Editing an antibody against a bacterial winged helix-turn-helix regulator

The surface this antibody covers is a helix with both charged and greasy side chains, along with the neighboring strands and loops. It belongs to a bacterial winged helix-turn-helix transcriptional regulator.

The target: MDKNEVANIFKALGDKSRLEIISLLKEQEKCACKLLEQLNISQSTLSHHMKILADAKLIHVKKEGRWMHYSLNHELFDRLSDIAKSI

The starting antibody Fv: VH: QVQLVESGPEMRKPGESLKISCKTSGYDFTAYSIAWVRQLPGKGLQWMGIILPLLSSTRYHPSVQGHVTMSTDSSLTTAYLQWSSLKASDTGIYYCARVDSTSPAPYALDSWGQGTLVTVSS VL: DIQLTQSPDSLAVSLGERATINCKSSQSLRYKNSNRYLLAWYQHKSGQPPKLLFFWATDRASGVSDRFSGSGSGTDFTLTIDNLQAEDVALYYCQHVYSNPRNFGQGTKLEIK

Predicted structure:
Amino acid sequence: MDKNEVANIFKALGDKSRLEIISLLKEQEKCACKLLEQLNISQSTLSHHMKILADAKLIHVKKEGRWMHYSLNHELFDRLSDIAKSI
Amino acid sequence: QVQLVESGPEMRKPGESLKISCKTSGYDFTAYSIAWVRQLPGKGLQWMGIILPLLSSTRYHPSVQGHVTMSTDSSLTTAYLQWSSLKASDTGIYYCARVDSTSPAPYALDSWGQGTLVTVSS
Amino acid sequence: DIQLTQSPDSLAVSLGERATINCKSSQSLRYKNSNRYLLAWYQHKSGQPPKLLFFWATDRASGVSDRFSGSGSGTDFTLTIDNLQAEDVALYYCQHVYSNPRNFGQGTKLEIK
Repeated sequence: MDKNEVANIFKALGDKSRLEIISLLKEQEKCACKLLEQLNISQSTLSHHMKILADAKLIHVKKEGRWMHYSLNHELFDRLSDIAKSI
Repeated sequence: QVQLVESGPEMRKPGESLKISCKTSGYDFTAYSIAWVRQLPGKGLQWMGIILPLLSSTRYHPSVQGHVTMSTDSSLTTAYLQWSSLKASDTGIYYCARVDSTSPAPYALDSWGQGTLVTVSS
Repeated sequence: DIQLTQSPDSLAVSLGERATINCKSSQSLRYKNSNRYLLAWYQHKSGQPPKLLFFWATDRASGVSDRFSGSGSGTDFTLTIDNLQAEDVALYYCQHVYSNPRNFGQGTKLEIK
């Protein structure tokens, strides 16, 4: 297990705003427009958080029309308890 | 465009080693699990296991646990299936497939390799 | 482990008629508290890799004819092929993705009568 990748995952999860973003994505993919509305934050703040989550592979990103769309990486989330146990 | 291309047919004798490959392209290799699925002669499809490249995290079907090893090389965007000691009963077709991990997570095998025929006989 | 039992093991259906393939799970495949079920269907034609037909039991994959439909809930699922065509001759498999191992059903062979 790559300790650098594990560290990146926990660093990405170690933020209240990013945990809230994850909660909003739990049931369905959402566009950046919807996340901005629900979180009441700036576009630059959202982009910062989404880059951290995407770099840790916690989310999938795609462009549809003029908006970015985000979804959880469920295979990675299914493995989180195992990752925590193996520390 | 998502693409999985497997290595060519293999012929071996029992007791020999083998490593087959699944070269991927068109997506973020480390973020999706790769499943291995085989079809033995006269049998249906059998799920053998999955590997998530980001963590090298594997799950094996109990019937192949300890007999095969799944691995990846992220620099080559390639998944591997290998045996240290083949058996005649390993003869069959071996597929790799990408596991859809998006929300809402269907987990279905949405893209498949063309299959690798492995023949093990004396 | 979750077992999937398909019925029938094989069937022959006349061109233009309806084929029905059943898949029964040894336990519920319900995803959390939703109305969605962690079951997929695949078509496997001779000389080709398997092809995804449905996920979430009912959601058609891209490029799959609207003659195909997936239905069911809980433990009982059905793949239906209307207006059967010669190109539909294949083996059909259900697969659960509820837990590991993510087993397939034993398969159903579909032929033209």

All structures and outcomes here are computational predictions, and none has been measured experimentally. Numbering is sequential along each chain. Antibody residues are marked VH or VL, and unmarked residues are the target's. Each step edits the best design so far and is compared with it.

The first step is VH Leu55→Ile + VH Val99→Leu + VH Ser101→Thr + VH Ala105→Gly. VH Leu55 rests on Ile83 and VH Val99 on Glu75, VH Ser101 hydrogen-bonds to His60, Asn73 and the His74 backbone, and VH Ala105 has no steady partner. Do these edits compromise binding? Yes, predicted binding falls sharply, and no reliable pose emerges. Extra bulk around the tightly engaged VH Ser101 is one possible cause.

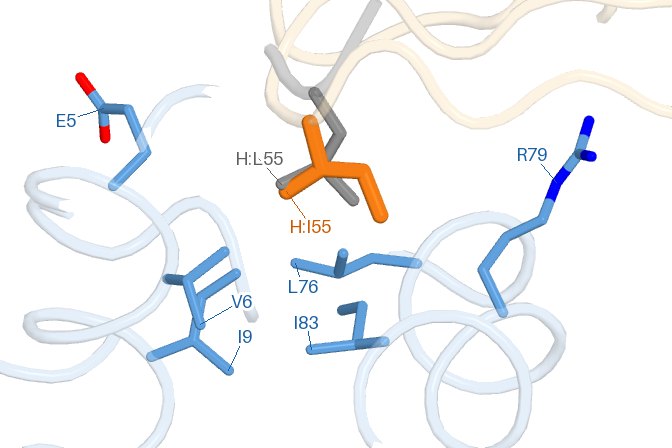
VH Leu55→Ile near Leu76, Arg79 and Ile83, with the old side chain gray, the new one orange and target residues blue. Dashes in these pictures mark polar contacts in a single prediction; the text goes by what most predictions agree on, which may be fewer bonds.

In the starting design, VH Ser103 touches Gln28 and bonds to His74, VH Pro104 has no steady contact, and VH Tyr107 lies against His74, Glu75 and Asp78. Does VH Ser103→Asn + VH Pro104→Thr + VH Tyr107→Ser weaken binding? No, predicted binding looks about the same, and the starting design stays. The asparagine only grazes Leu72 and His74, while the new serine makes a backbone hydrogen bond with His74. The tyrosine ring seems dispensable in this combination.

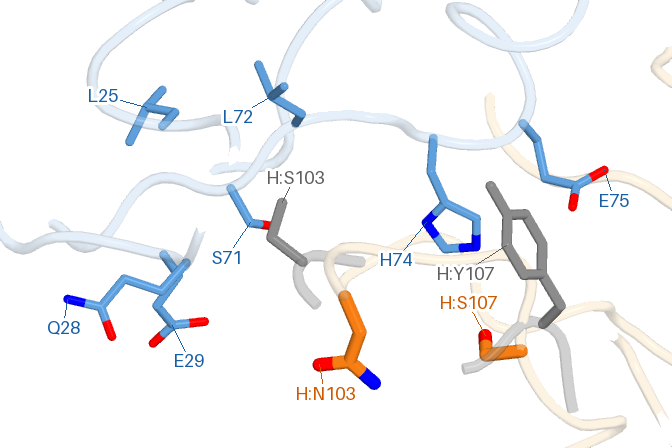
VH Ser103→Asn and VH Tyr107→Ser near Gln28, His74 and Glu75.

Is binding lost with VH Ser57→Arg + VH Ala105→His + VH Tyr107→Asn? VH Ser57 hydrogen-bonds to Arg79, VH Ala105 is free, and VH Tyr107 reaches Asp78. Yes, predicted binding declines steeply, with no dependable pose. Placing an arginine beside Arg79 may cause repulsion, though the other edits could contribute.

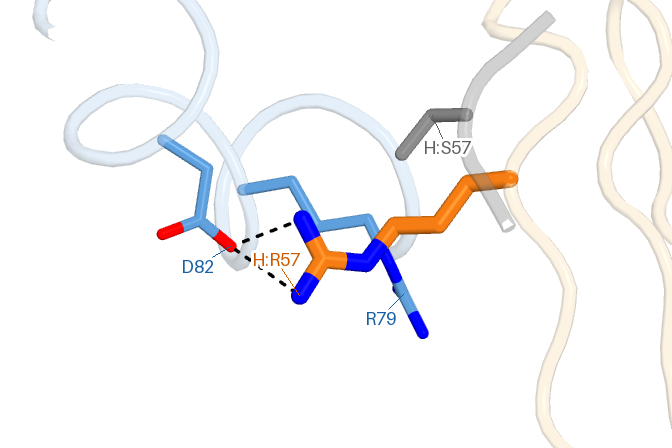
VH Ser57→Arg near Arg79 and Asp82.

Next comes VH Ala105→Gly + VH Pro106→Arg + VL Asn100→Tyr, at positions with no steady hold on the target. Is binding compromised? It isn't; it is predicted to strengthen, and these edits carry forward. VH Arg106 packs against His74 and VL Tyr100 hydrogen-bonds to Glu75, although VH Tyr107 stops packing on Asp78. Longer side chains probably let these third loops reach the helix.

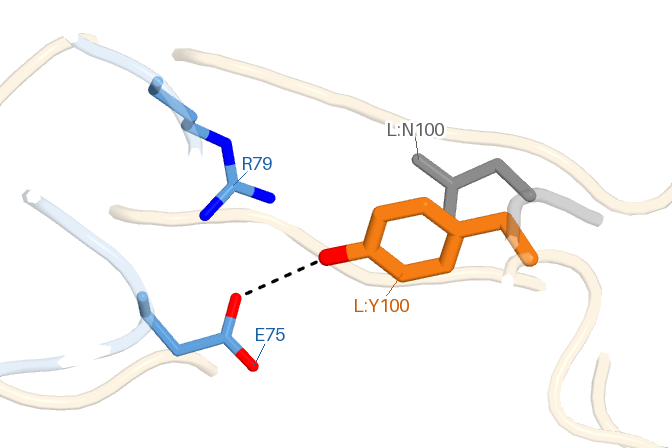
VL Asn100→Tyr near Glu75 and Arg79.

VH Pro104 now leans on Glu29, while VL Tyr98 has no steady partner. Does VH Pro104→Arg + VL Tyr98→Lys weaken binding? No, predicted binding improves, and this becomes the best design so far. The arginine only brushes Glu29, the lysine finds no partner, and VH Leu55 gains packing on Arg79. Positive charge may suit the acidic surface nearby, but the contacts explain little.

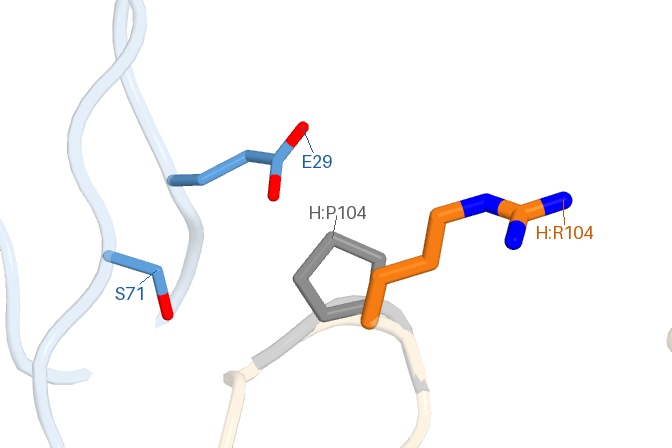
VH Pro104→Arg near Glu29 and Ser71.

Is binding lost with VH Tyr32→Gln + VH Tyr107→Glu + VL Tyr31→Glu? VH Tyr32 packs against and bonds to His60, VH Tyr107 sits by His74, Glu75 and Asp78, and VL Tyr31 skims Lys26 and Glu27. Yes, the prediction is far worse and settles on no convincing pose. A glutamate facing Glu75 and Asp78 is probably repelled, and losing the ring at His60 may add to the cost.

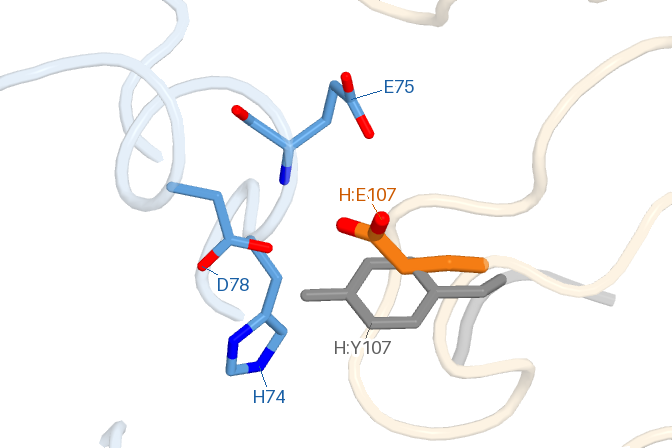
VH Tyr107→Glu near His74, Glu75 and Asp78.

The next step is VH Asp28→Glu + VH Thr30→Ser + VH Arg104→Tyr + VL Tyr31→Phe. VH Asp28 forms a salt bridge with Lys57, while the others lightly touch Lys57, Glu29, and Lys26 and Glu27, respectively. Does this compromise binding? Yes, modelled binding is weaker. VH Glu28 still packs on Lys57 but loses the salt bridge, and VL Tyr100 loses a hydrogen bond it had been making to Arg79. Either loss could matter, as could removing the arginine's charge.

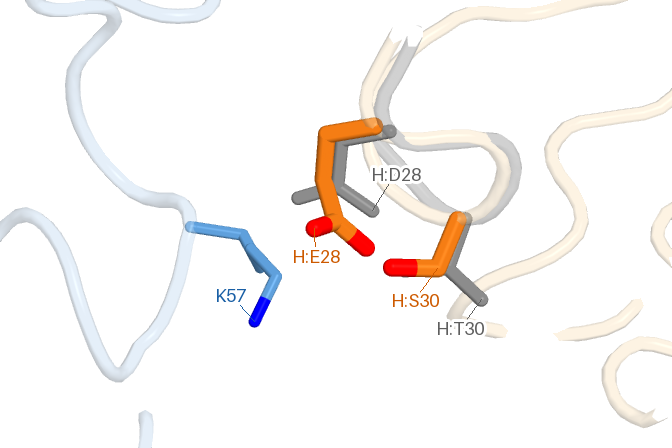
VH Asp28→Glu and VH Thr30→Ser beside Lys57.

VH Ser57 bonds to and packs against Arg79, and VH Thr102 nestles against His60 and Ser71. Does VH Ser57→His + VH Thr102→Leu weaken binding? Yes, by a large predicted margin, leaving no trustworthy pose. Both edits enlarge a small hydroxyl-bearing residue, so crowding is a plausible reason.

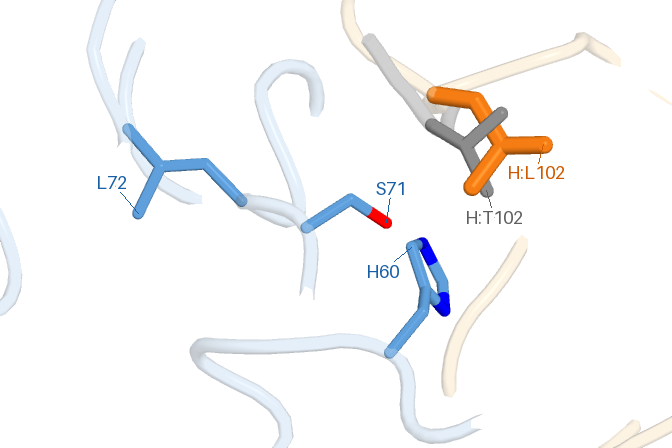
VH Thr102→Leu near His60, Ser71 and Leu72.

Is binding lost with VH Ser103→His + VL Tyr31→His? The serine touches Gln28 and bonds to Ser71 and His74, while the tyrosine skims Lys26 and Glu27. Yes, predicted binding declines. VH His103 reaches the Glu27 backbone but gives up the side-chain bonds to Ser71 and His74, and VH Leu55 slips off Arg79. The ring may be too large for this spot, where asparagine was tolerated earlier.

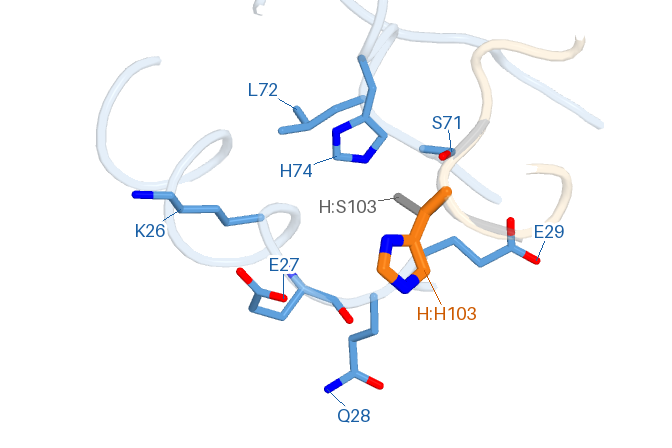
VH Ser103→His near Glu27, Gln28, Ser71 and His74.

Now take VH Thr102→Asn + VL Tyr100→Asp, where the threonine rests on His60 and Ser71 and the tyrosine bonds to Arg79. Is binding compromised? Yes, severely in the prediction. VH Asn102 keeps His60 but leaves Ser71, and VL Asp100 has no steady contact, perhaps because it is short and shares the charge of nearby Glu75. A new salt bridge from VH Arg104 to Glu29 does not make up the difference.

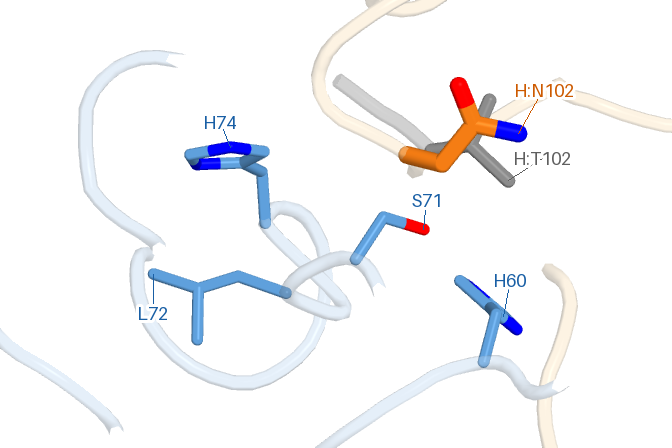
VH Thr102→Asn near His60, Ser71 and His74.

Does VH Thr30→Ser + VH Leu52→Asp + VH Leu54→Asn + VH Arg104→Lys weaken binding? VH Leu52 covers Leu76 and Arg79, VH Leu54 touches Glu5, Lys57 and Leu76, and the other two graze Lys57 and Glu29. Yes, predicted binding drops heavily, and no pose is convincing. Polar replacements for both leucines probably leave the greasy Leu76 without a suitable partner.

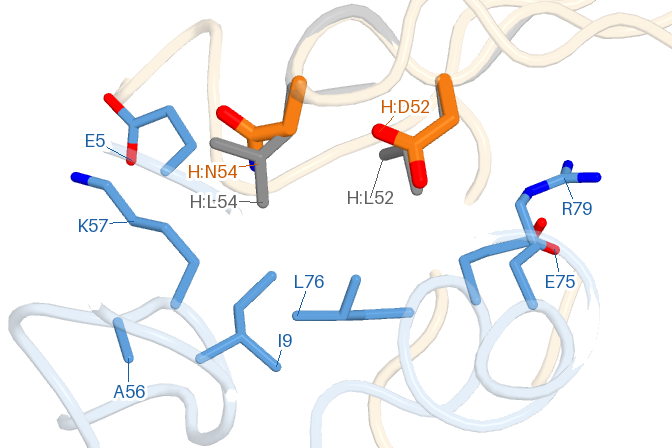
VH Leu54→Asn and VH Leu52→Asp, laid onto the earlier design's pose near Lys57, Leu76 and Arg79.

VH Ser33 hydrogen-bonds to Glu75, VH Leu54 and VH Leu55 span a patch including Met1, Leu76 and Ile83, and VH Arg106 bonds to His74. Is binding lost with VH Ser33→Asp + VH Leu54→Val + VH Leu55→Val + VH Arg106→Leu? No, the prediction shows a gain, making this the best design so far. VH Asp33 forms a salt bridge with Arg79 despite sitting near Glu75. VH Val54 keeps Glu5 and Lys57, VH Val55 keeps Leu76 and Ile83, and VH Leu106 packs on His74. VH Arg104 also pairs with Glu64, while VL Tyr100 releases Arg79. The new charge pairs may drive the gain, but no edit is tested alone.

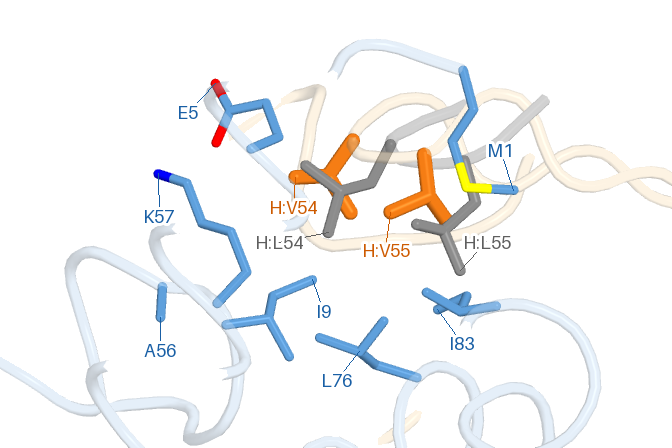
VH Leu55→Val and VH Leu54→Val near Glu5, Lys57, Leu76 and Ile83.

Next is VH Arg59→Tyr + VH Ser101→Arg + VH Thr102→Asn + VH Tyr107→Asn. The old residues supply a salt bridge to Asp82, bonds to His60, Asn73 and His74, packing on Ser71, and a bond to Asp78. Do the edits compromise binding? Yes, the predicted loss is large, with no reliable pose. Arginine probably cannot fit where VH Ser101 sits, though much else changes with it.

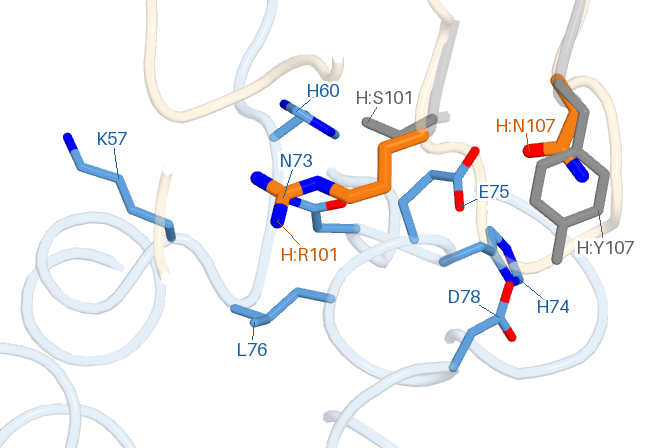
VH Ser101→Arg and VH Tyr107→Asn, laid onto the earlier design's pose near His60, Asn73, His74 and Asp78.

Does VH Tyr32→Lys + VH Leu52→Ala weaken binding? The tyrosine holds His60, and the leucine covers Leu76 and Arg79. Yes, modelled binding is far weaker. The lysine touches His60 without a hydrogen bond, the alanine hardly reaches Arg79, and contacts with Lys57 and Ser71 loosen elsewhere. A gap over Leu76 and a poorer fit at His60 are both plausible causes.

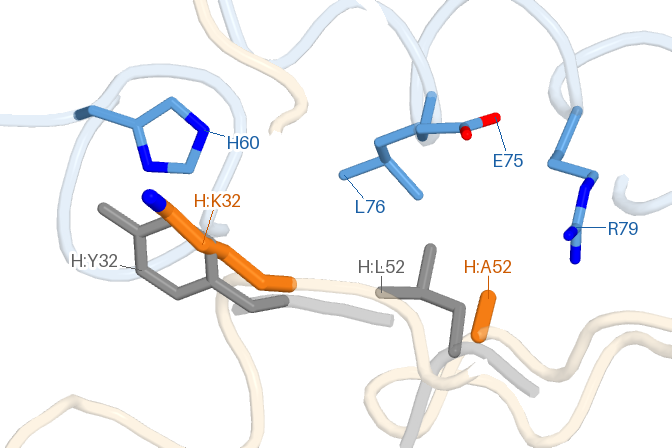
VH Leu52→Ala and VH Tyr32→Lys near His60, Leu76 and Arg79.

VH Asp28 pairs with Lys57, VH Ser57 bonds to Arg79, and VH Arg59 pairs with Asp82. Is binding lost with VH Asp28→Glu + VH Ser57→Tyr + VH Arg59→Val? Yes, predicted binding falls a long way. The glutamate keeps its salt bridge, but the tyrosine moves onto Ile83 and the valine has no steady partner. VH Ala31 and VH Tyr32 lose their bonds to Asn73 and His60, suggesting that the antibody shifts once its hold on Arg79 and Asp82 loosens.

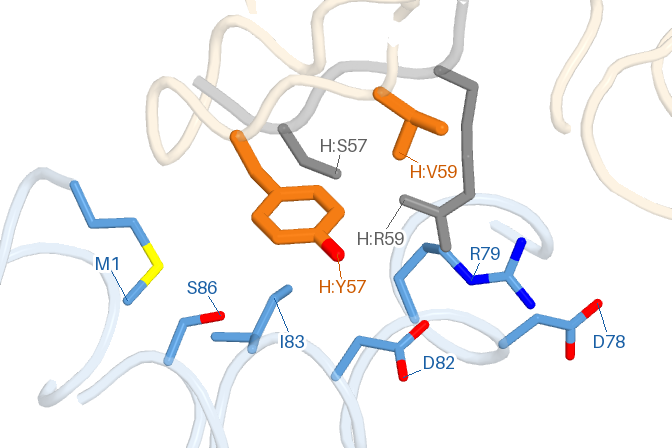
VH Ser57→Tyr and VH Arg59→Val near Arg79, Asp82 and Ile83.

The best design overall comes from the twelfth step, and it is predicted to bind far better than the start, in a confidently modelled pose. It carries VH Ser33→Asp + VH Leu54→Val + VH Leu55→Val + VH Pro104→Arg + VH Ala105→Gly + VH Pro106→Leu + VL Tyr98→Lys + VL Asn100→Tyr.

Its sequence: VH: QVQLVESGPEMRKPGESLKISCKTSGYDFTAYDIAWVRQLPGKGLQWMGIILPVVSSTRYHPSVQGHVTMSTDSSLTTAYLQWSSLKASDTGIYYCARVDSTSRGLYALDSWGQGTLVTVSS VL: DIQLTQSPDSLAVSLGERATINCKSSQSLRYKNSNRYLLAWYQHKSGQPPKLLFFWATDRASGVSDRFSGSGSGTDFTLTIDNLQAEDVALYYCQHVKSYPRNFGQGTKLEIK

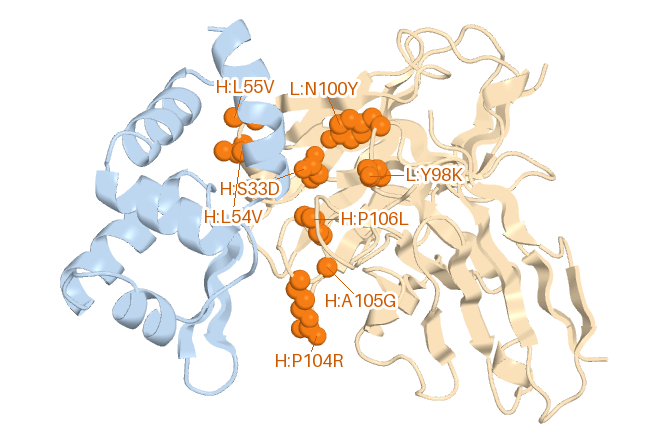
The final complex, with the target pale blue, the antibody pale orange and the side chains that differ from the start as orange spheres.

What does this target want? Since the edits came in groups, the lesson for any one position is an inference. The predictions favor small polar residues at VH 101 to 103, fitted against His60, Ser71, Asn73 and His74, and a tyrosine at VH 32 on His60. They favor hydrophobic cover around Leu76 and Ile83, with leucine at VH 52 and valine sufficient at VH 54 and 55, plus a side chain at VH 106 that reaches His74.

They also favor matched charges: VH Asp28 with Lys57, VH Asp33 with Arg79, VH Arg59 with Asp82, VH Arg104 with Glu64, and VL Arg102 with Glu75. The changes they suggest avoiding are bulk at VH 57, 101 or 102, polar residues over Leu76, and an acid at VH 107 facing Glu75 and Asp78.